# Side-chain changes in a nanobody designed against a Phytophthora RRM protein

The target was an RRM domain-containing protein from Phytophthora.

Target sequence: MLSTHVSVIGLHWKTDETRLREVFANYGTLEEADLVTPEYSSMHLWASLVYSTFDEALEATSEMNGQELDGRLLRVSIVDPPMEDDPAAN

Starting nanobody sequence, with each chain numbered sequentially: DVQLVESGGGLVQPGGSLRLSCAYSGSISSIDFMDWYRQAPGKERELVAGIEIGSTNYADSTNYADSVKGRFTISRDSAKNTVYLQMNSLKPEDTAVYYCNAIMVLFKSGIHYWGQGTQVTVSS

Backbone model:
């Protein structure tokens, strides 16, 4: 129905999964939390999060968008789920 | 689709300056990062400078490789859909093909778009 998927752009390159979960678990239950690094760039780090509910995703976005984490301003937004042909995932 | 066209390369003496341009077009509202890379003959492609595209309420955020800090400046003119790399105090080791790269963030991955490159040669 409403998306539970959250994208976090602008992470400091030293951020690891433990730190990511410490920060974003304050807003709800994280079913997924993955760090994404482009193949050619170590200066860019972003994260893909999946909360249990839309309300949790909305709260995380509302609280963290535009906030600093480790000196970097974060861009946090609710995004559509990936467009994958995977009926077994539902 | 995103298209990138680099320009501004050339031959310059040590200590000189050049400004590279990367004009971008297509689905540009979805671009999250714009970067400059360079590749010297026989070397791996390396990140030189990067810019995180800001929103209405955020300024762009910039980062640099240690080897170019203080000498190179990345900037963006959103009205012209162009990213610049101002290269000052050029050294022979800056000789390389410079590539513009745009990154569209997907949820668990990213899509890279590349230009064809522009040659920079720093020679006495």
């Amino acid at each position: 129905m409403l998306s539970t998927h959250v994208s976090v752009i602008g992470l400091h390159w030293k951020t690891d999964e433990t730190r990511l979960r410490e920060v974003f678990a304050n807003y709800g239950t994280l079913e997924e939390a993955d760090l994404v690094t482009p193949e050619y760039s170590s200066m860019h780090l972003w994260a893909s999060l999946v909360y249990s509910t839309f309300d949790e995703a909305l709260e995380a976005t509302s609280e963290m968008n535009g906030q600093e984490l480790d000196g970097r301003l974060l861009r946090v937004s609710i995004v559509d789920p990936p467009m994958e042909d995977d009926p077994a995932a539902n | 689709d995103v298209q990138l066209v680099e320009s501004g390369g050339g031959l310059v003496q040590p200590g000189g300056s050049l400004r590279l341009s990367c004009a971008y077009s297509g689905s540009i509202s979805s671009i999250d990062f714009m970067d400059w890379y360079r590749q010297a003959p026989g070397k791996e492609r390396e990140l030189v400078a990067g810019i995180e595209i800001g929103s209405t309420n955020y300024a762009d955020s910039t980062n640099y490789a240690d080897s170019v800090k203080g000498r190179f400046t990345i900037s963006r003119d959103s009205a012209k859909n162009t990213v610049y790399l101002q290269m000052n105090s050029l050294k022979p080791e800056d000789t390389a093909v410079y590539y513009c790269n745009a990154i569209m963030v997907l949820f668990k991955s990213g899509i890279h778009y590349w230009g064809q490159g522009t040659q920079v040669t720093v020679s006495s």

All structures and binding effects described here were predicted computationally, and none was measured.

## 1. Tryptophan in place of Phe107

In the binder's CDR3, Phe107 lay against the target's His5, Ser48, Leu49, Val50, Val79 and Pro82. Tryptophan was predicted to leave binding about the same, and the starting design remained the parent sequence. The larger ring kept those neighbours and reached target Val6, and a backbone hydrogen bond formed to Ser48, without evident benefit in this sequence.

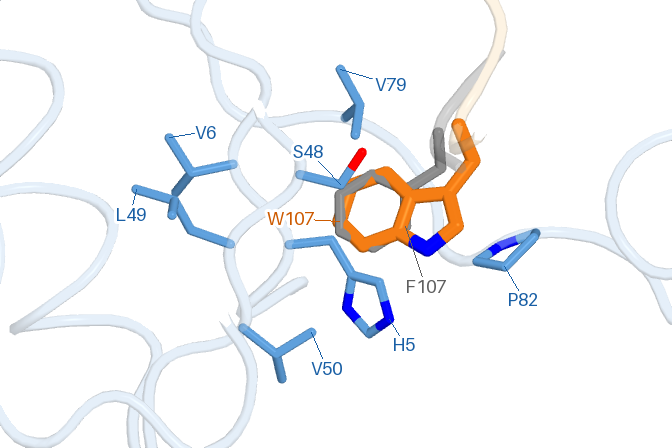
Tryptophan (orange) in place of Phe107 (gray), with target residues in blue, including His5, Val6, Ser48 and Val50. These views use one predicted model apiece and draw its polar contacts as dashes; some don't hold up in repeat predictions, and the text doesn't count them.

## 2. Glutamine in place of Glu52

Glu52, in the binder's CDR2, formed a salt bridge with target Arg72. The glutamine mutant was expected to have similar affinity and was not retained. Its neutral amide only grazed the target's Ile9, Gly10, Arg72 and Leu73, suggesting that the salt bridge gave little net benefit.

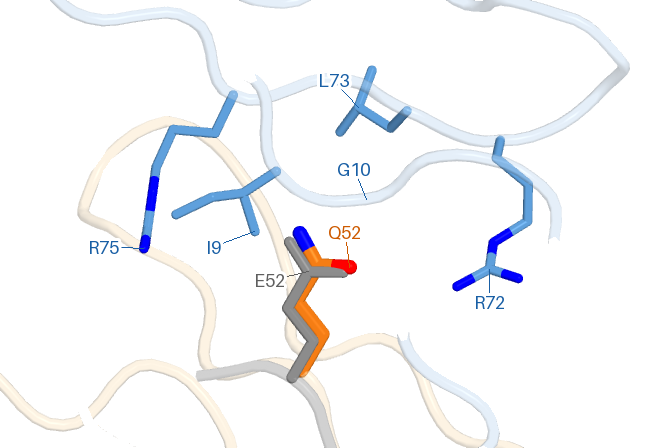
Glutamine in place of Glu52, near target Ile9, Gly10, Arg72 and Leu73.

## 3. Tyrosine in place of His112

His112 of CDR3 made only glancing contact with the target's Pro38 and Glu39. The predicted effect of tyrosine was neutral, so the parent sequence stood. The new ring rested against both residues and hydrogen-bonded to the Glu39 backbone, but binder Leu47 lost contact with target Ser41, possibly offsetting the gain.

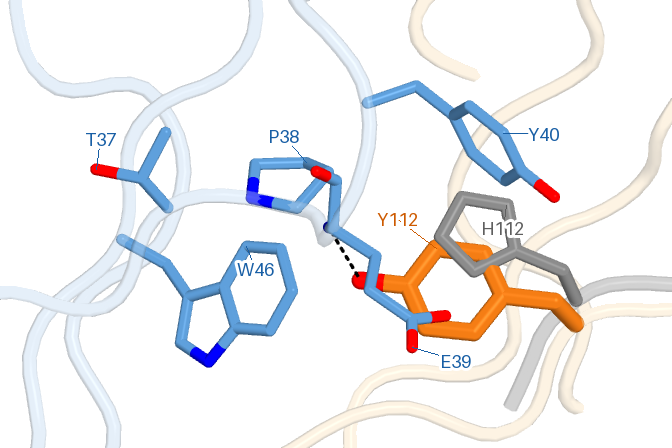
Tyrosine in place of His112, beside target Pro38, Glu39 and Tyr40.

## 4. Lysine in place of Gly110

Gly110 of CDR3 lay just within reach of target Trp46. The lysine mutant was predicted to bind far more weakly and was discarded. It could not be placed reliably on the target, so its contacts were unknown. The loop may have needed glycine's backbone freedom, or lacked room for a long, charged side chain.

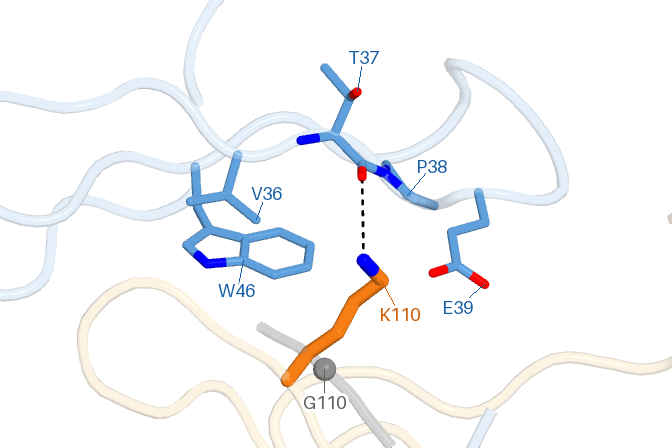
Lysine in place of Gly110, with target Val36, Pro38, Glu39 and Trp46.

## 5. Alanine in place of Ile103

The binder's Ile103, also in CDR3, rested on target Pro38. Shortening it to alanine was predicted to weaken binding, and isoleucine stayed. The modelled complex was too uncertain to interpret, although a lone methyl group would plausibly fill less of the nonpolar space beside the proline.

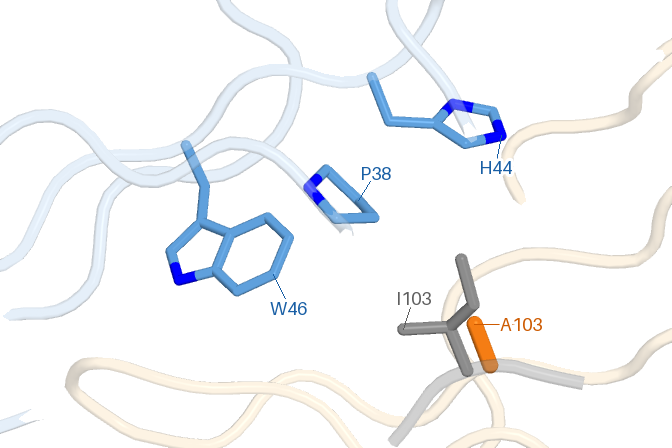
Alanine in place of Ile103, with target Pro38, His44 and Trp46.

## 6. Isoleucine in place of Tyr58

Tyr58 of CDR2 sat against target Gly66. With isoleucine there, the mutant was predicted to bind more tightly, and it became the parent sequence. Ile58 kept the glycine contact and also met target Arg75. A compact, branched hydrocarbon probably fitted this surface better than a broad ring, since arginine offers a nonpolar stem as well as a charged tip.

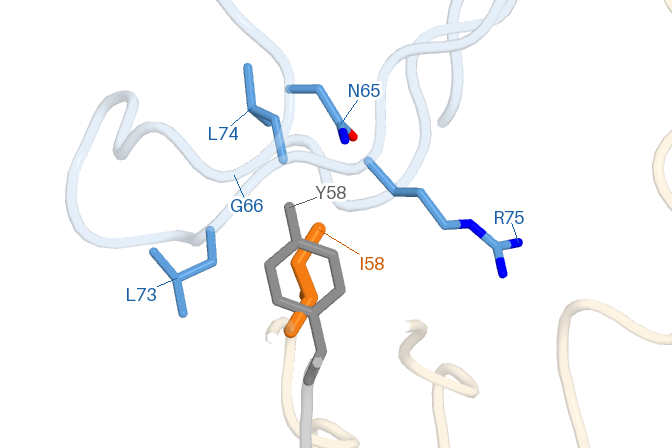
Isoleucine in place of Tyr58, near target Gly66, Leu73 and Arg75.

## 7. Threonine in place of Ser109

In CDR3, Ser109 brushed the target's Val36, Trp46 and Pro87. Threonine made no clear difference to predicted affinity and was not carried forward. It settled against target Ala88, a contact perhaps too small to matter.

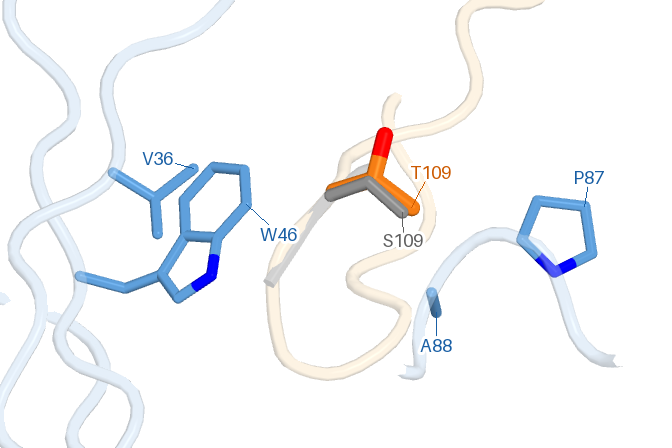
Threonine in place of Ser109, among target Val36, Trp46, Pro87 and Ala88.

## 8. Asparagine in place of Phe33

Phe33, in the binder's CDR1, nestled against the target's Ile9, His44 and Trp46. Asparagine was expected to reduce affinity and was rejected. Of the three partners it retained only His44, while binder Ile103 shifted from target Pro38 to Trp46. A polar amide was probably a poor match for this largely hydrophobic patch.

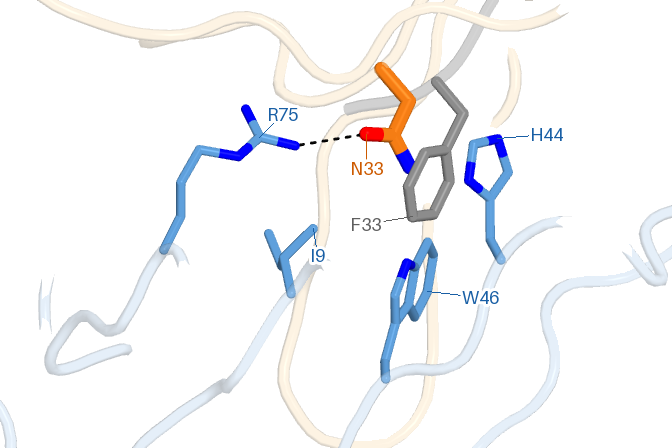
Asparagine in place of Phe33, facing target Ile9, His44 and Trp46.

## 9. Tyrosine in place of Glu52

In the parent sequence as it now stood, binder Glu52 hydrogen-bonded to target His44 as well as pairing with Arg72. The predicted effect of tyrosine was negative, so glutamate remained. The ring contacted the target's Ile9, Gly10 and Arg75, with hydrogen bonds to the backbones of Ile9 and Arg75, but binder Asn63 lost its hydrogen bond to target Arg72. Because glutamine had been tolerated, bulk seemed a likelier cause than loss of charge.

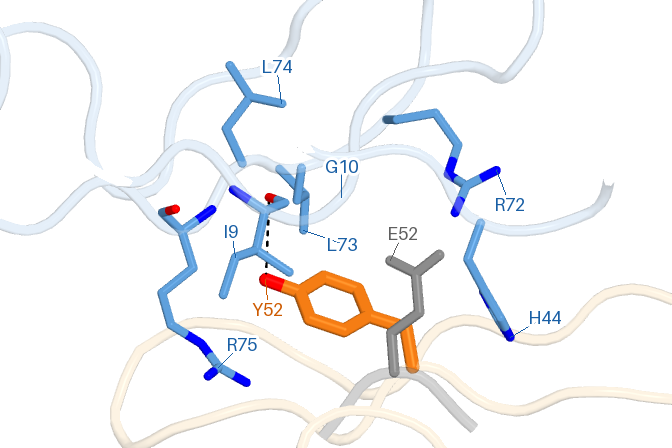
Tyrosine in place of Glu52, with target Ile9, His44, Arg72 and Arg75.

## 10. Histidine in place of Phe33

This change put a different aromatic ring where binder Phe33 met the target's Ile9, His44 and Trp46. The mutant was predicted to bind more weakly and was set aside. Histidine touched all three residues, so the contacts alone did not explain the result. As with asparagine, burying polar atoms may have been costly.

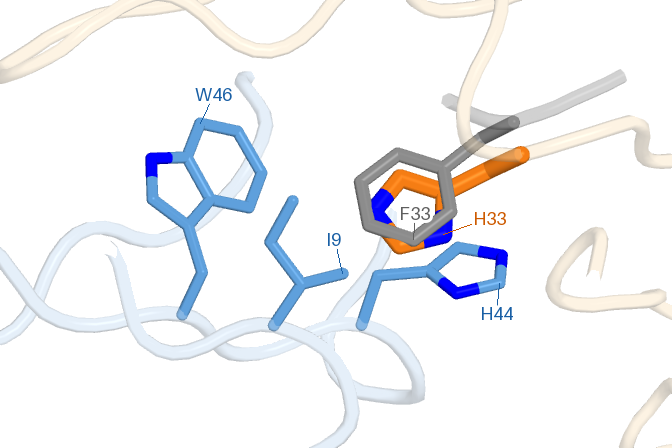
Histidine in place of Phe33, facing target Ile9, His44 and Trp46.

## 11. Valine in place of Phe33

Valine offered a small aliphatic group where binder Phe33 had covered the target's Ile9, His44 and Trp46. Predicted binding was essentially unchanged, and the parent sequence kept phenylalanine. Valine scarcely reached these residues, while binder Glu52 gained contact with target Ile9 and binder Ile103 moved from target Pro38 to Trp46. Together, the three substitutions suggested that nonpolar character mattered more here than size or aromaticity.

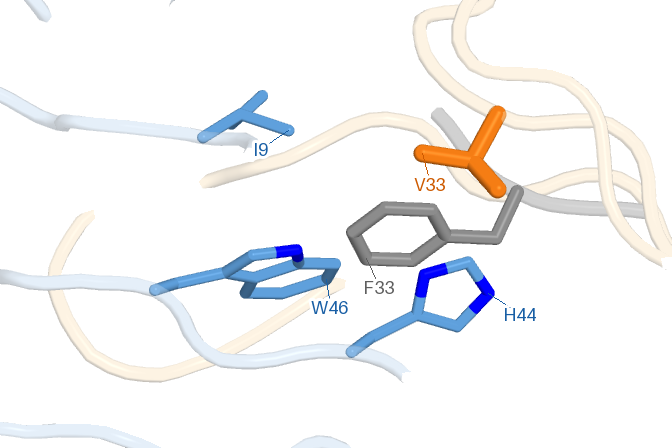
Valine in place of Phe33, facing target Ile9, His44 and Trp46.

## 12. Arginine in place of Lys108

Lys108 of CDR3 made salt bridges with the target's Glu32 and Asp34. Arginine was expected neither to enhance nor to reduce affinity, and lysine was kept. The new side chain paired only with Glu32, so a positive charge near this acidic patch may have counted for more than the exact pairing.

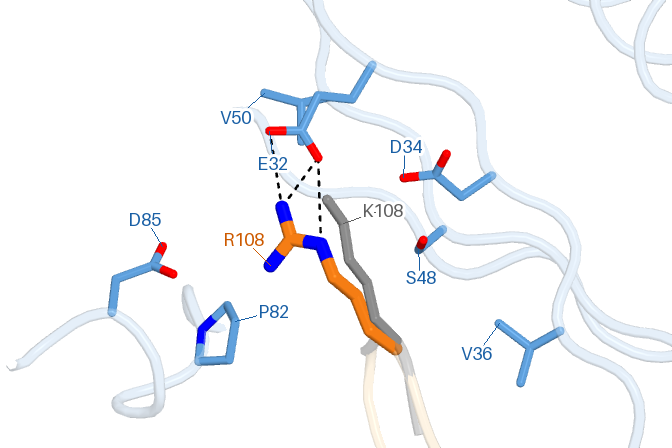
Arginine in place of Lys108, near target Glu32 and Asp34.

## 13. Tryptophan in place of Phe107, alongside Ile58

Binder Phe107 still contacted the target's His5, Ser48, Leu49, Val50, Val79 and Pro82, but the parent sequence now carried Ile58. Here tryptophan was predicted to strengthen binding, and it was adopted. It again added target Val6 and a backbone hydrogen bond to Ser48, while binder Glu52 and Lys108 gained packing against target His44 and Asp34, respectively. Fuller coverage of a mostly nonpolar surface may have helped, but the tryptophan's contacts matched those in the first mutant and did not explain the different outcome.

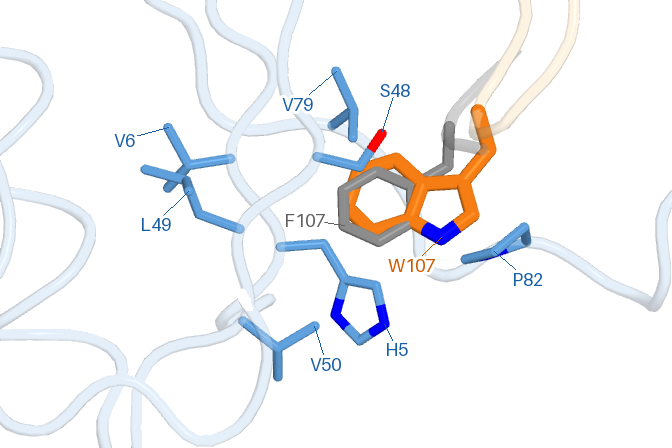
Tryptophan in place of Phe107, among target His5, Val6, Ser48, Val50 and Pro82.

## 14. Tyrosine in place of Leu106

Leu106 of CDR3 engaged target Trp46 through a backbone hydrogen bond. The predicted effect of tyrosine was positive, making this mutant the parent sequence. Tyr106 hydrogen-bonded to target Asp86 and lay against it and Ala88. Binder Trp107 now made a backbone bond to target Trp46 and lost Val6, and binder Ser109 met target Ala88. A ring tipped with a hydroxyl probably suited the target's C-terminal stretch by supplying both packing and a partner for its carboxylate.

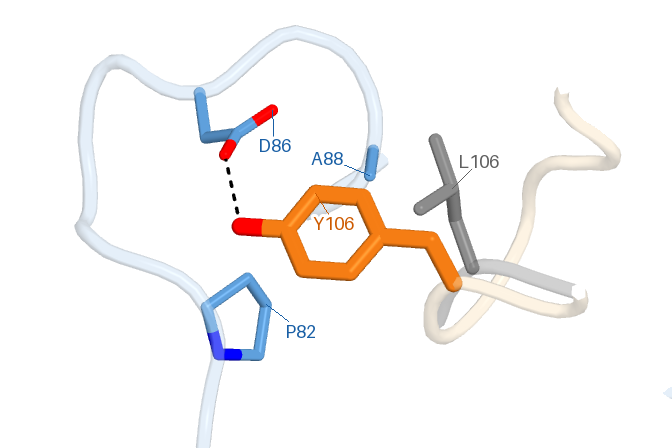
Tyrosine in place of Leu106, beside target Pro82, Asp86 and Ala88.

## 15. Phenylalanine in place of Ala59

Ala59 of CDR2 lightly touched target Leu73. Phenylalanine was expected to reduce affinity and was not kept. The ring pressed against Leu73, but binder Ile58 lost target Gly66, and binder Glu52 left target His44 while gaining a salt bridge to Arg75. The added bulk appeared to unsettle neighbouring interactions.

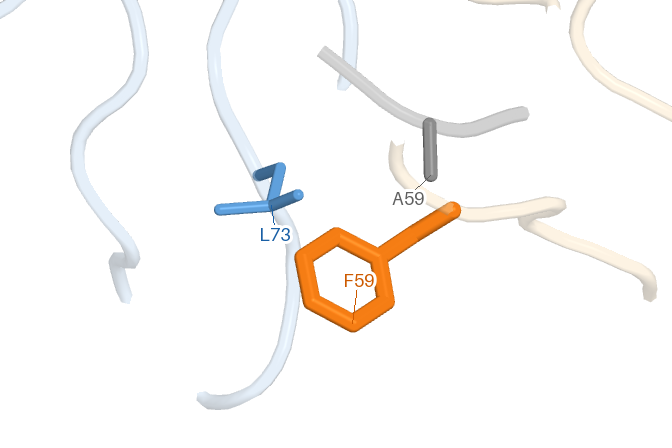
Phenylalanine in place of Ala59, beside target Leu73.

## 16. Tryptophan in place of Asp32

Asp32, in the binder's CDR1, formed a salt bridge with target Arg75. Tryptophan was predicted to weaken binding greatly, and aspartate stayed. The indole lay against the target's Ile9 and Arg75, and binder Glu52 picked up a salt bridge to that arginine. Neither apparently compensated, although this mutant could not separate the loss of charge from the gain in bulk.

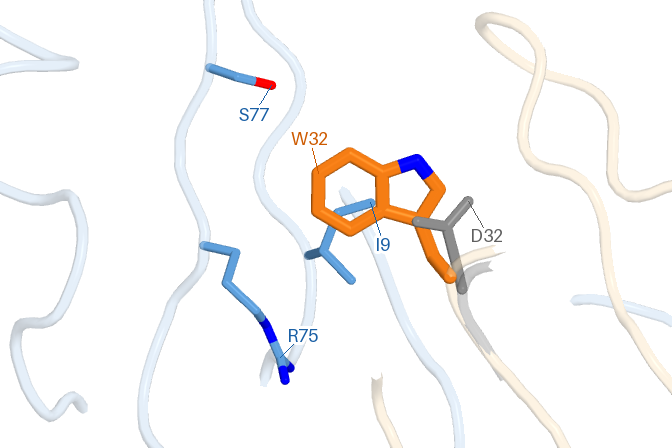
Tryptophan in place of Asp32, near target Ile9, Arg75 and Ser77.

## 17. Tryptophan in place of Ile58

Binder Ile58 now rested on the target's Gly66, Leu73 and Arg75. The tryptophan mutant was predicted to bind more weakly, leaving the parent sequence unchanged. It kept all three neighbours, but the hydrogen bonds from binder Glu52 to target His44 and from binder Asn63 to target Arg72 disappeared. Like the original tyrosine, a large ring may have fitted less comfortably than isoleucine.

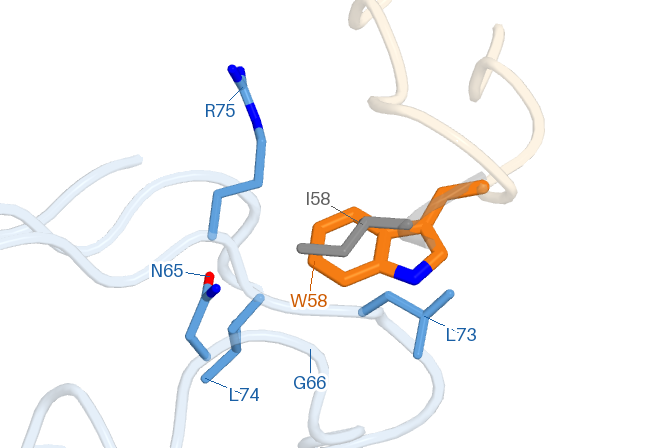
Tryptophan in place of Ile58, near target Gly66, Leu73 and Arg75.

## 18. Alanine in place of Ile58

This change trimmed the binder side chain that touched the target's Gly66, Leu73 and Arg75 to a methyl group. Its predicted effect was negative, and isoleucine was retained. Ala58 made no consistent contact with the target, and the same hydrogen bonds from binder Glu52 and Asn63 were lost. The position therefore seemed to prefer a nonpolar side chain of intermediate size.

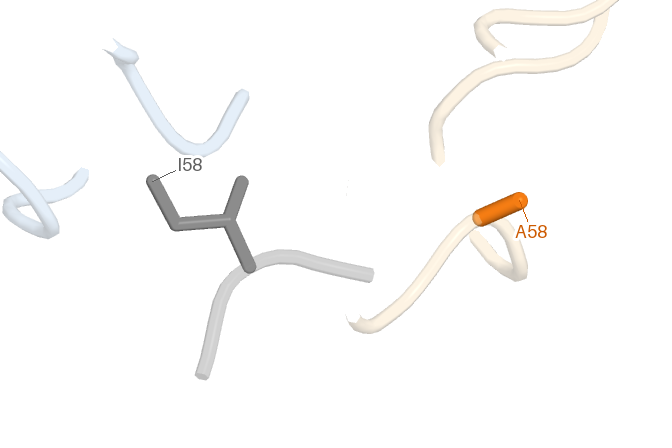
Alanine in place of Ile58, with the parent binder superimposed on the mutant's pose and no target residues drawn.

## The resulting design and the target's preferences

The best design carried isoleucine in place of Tyr58, tyrosine in place of Leu106 and tryptophan in place of Phe107. It was predicted to bind far more tightly than the starting nanobody, and its interface was modelled with confidence.

Final sequence: DVQLVESGGGLVQPGGSLRLSCAYSGSISSIDFMDWYRQAPGKERELVAGIEIGSTNIADSTNYADSVKGRFTISRDSAKNTVYLQMNSLKPEDTAVYYCNAIMVYWKSGIHYWGQGTQVTVSS

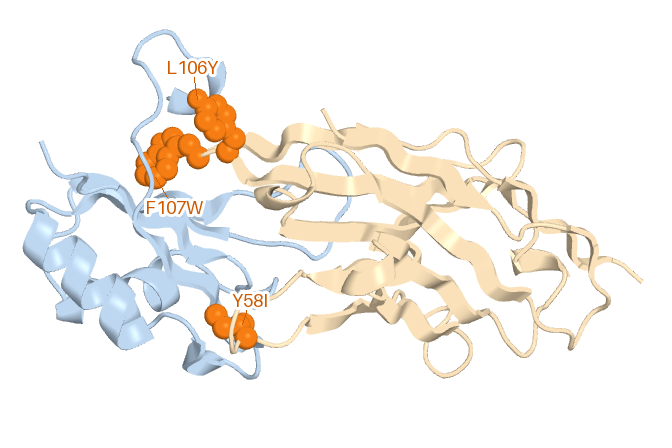
The final complex, with the target in pale blue, the binder in pale orange and the changed side chains Ile58, Tyr106 and Trp107 as orange spheres.

In the binder's CDR3, the predictions favored a large aromatic residue at 107 over the target surface around Leu49, Val50 and Pro82, although tryptophan surpassed phenylalanine only once Ile58 was present. They also favored tyrosine at 106, reaching target Asp86, and isoleucine over alanine at 103, against target Pro38. Either lysine or arginine served at 108, opposite target Glu32.

In CDR1 and CDR2, they favored aspartate at 32 facing target Arg75, a nonpolar residue at 33 beside target Ile9 and Trp46, and a medium-sized, branched hydrophobe at 58. Position 52 accepted glutamate or glutamine. The binder's Asp35, Ile53 and Val105, and framework residues such as Tyr37, Leu47 and Trp114, also lined the modelled interface, but their preferences went untested.

The predictions argued against polar residues at binder position 33, large rings at 32, 52, 58 and 59, alanine at 58 or 103, and lysine in place of Gly110. Extra contacts alone were a poor guide to predicted affinity, which tended to favor side chains that matched the local size and polarity while sparing their neighbours' interactions.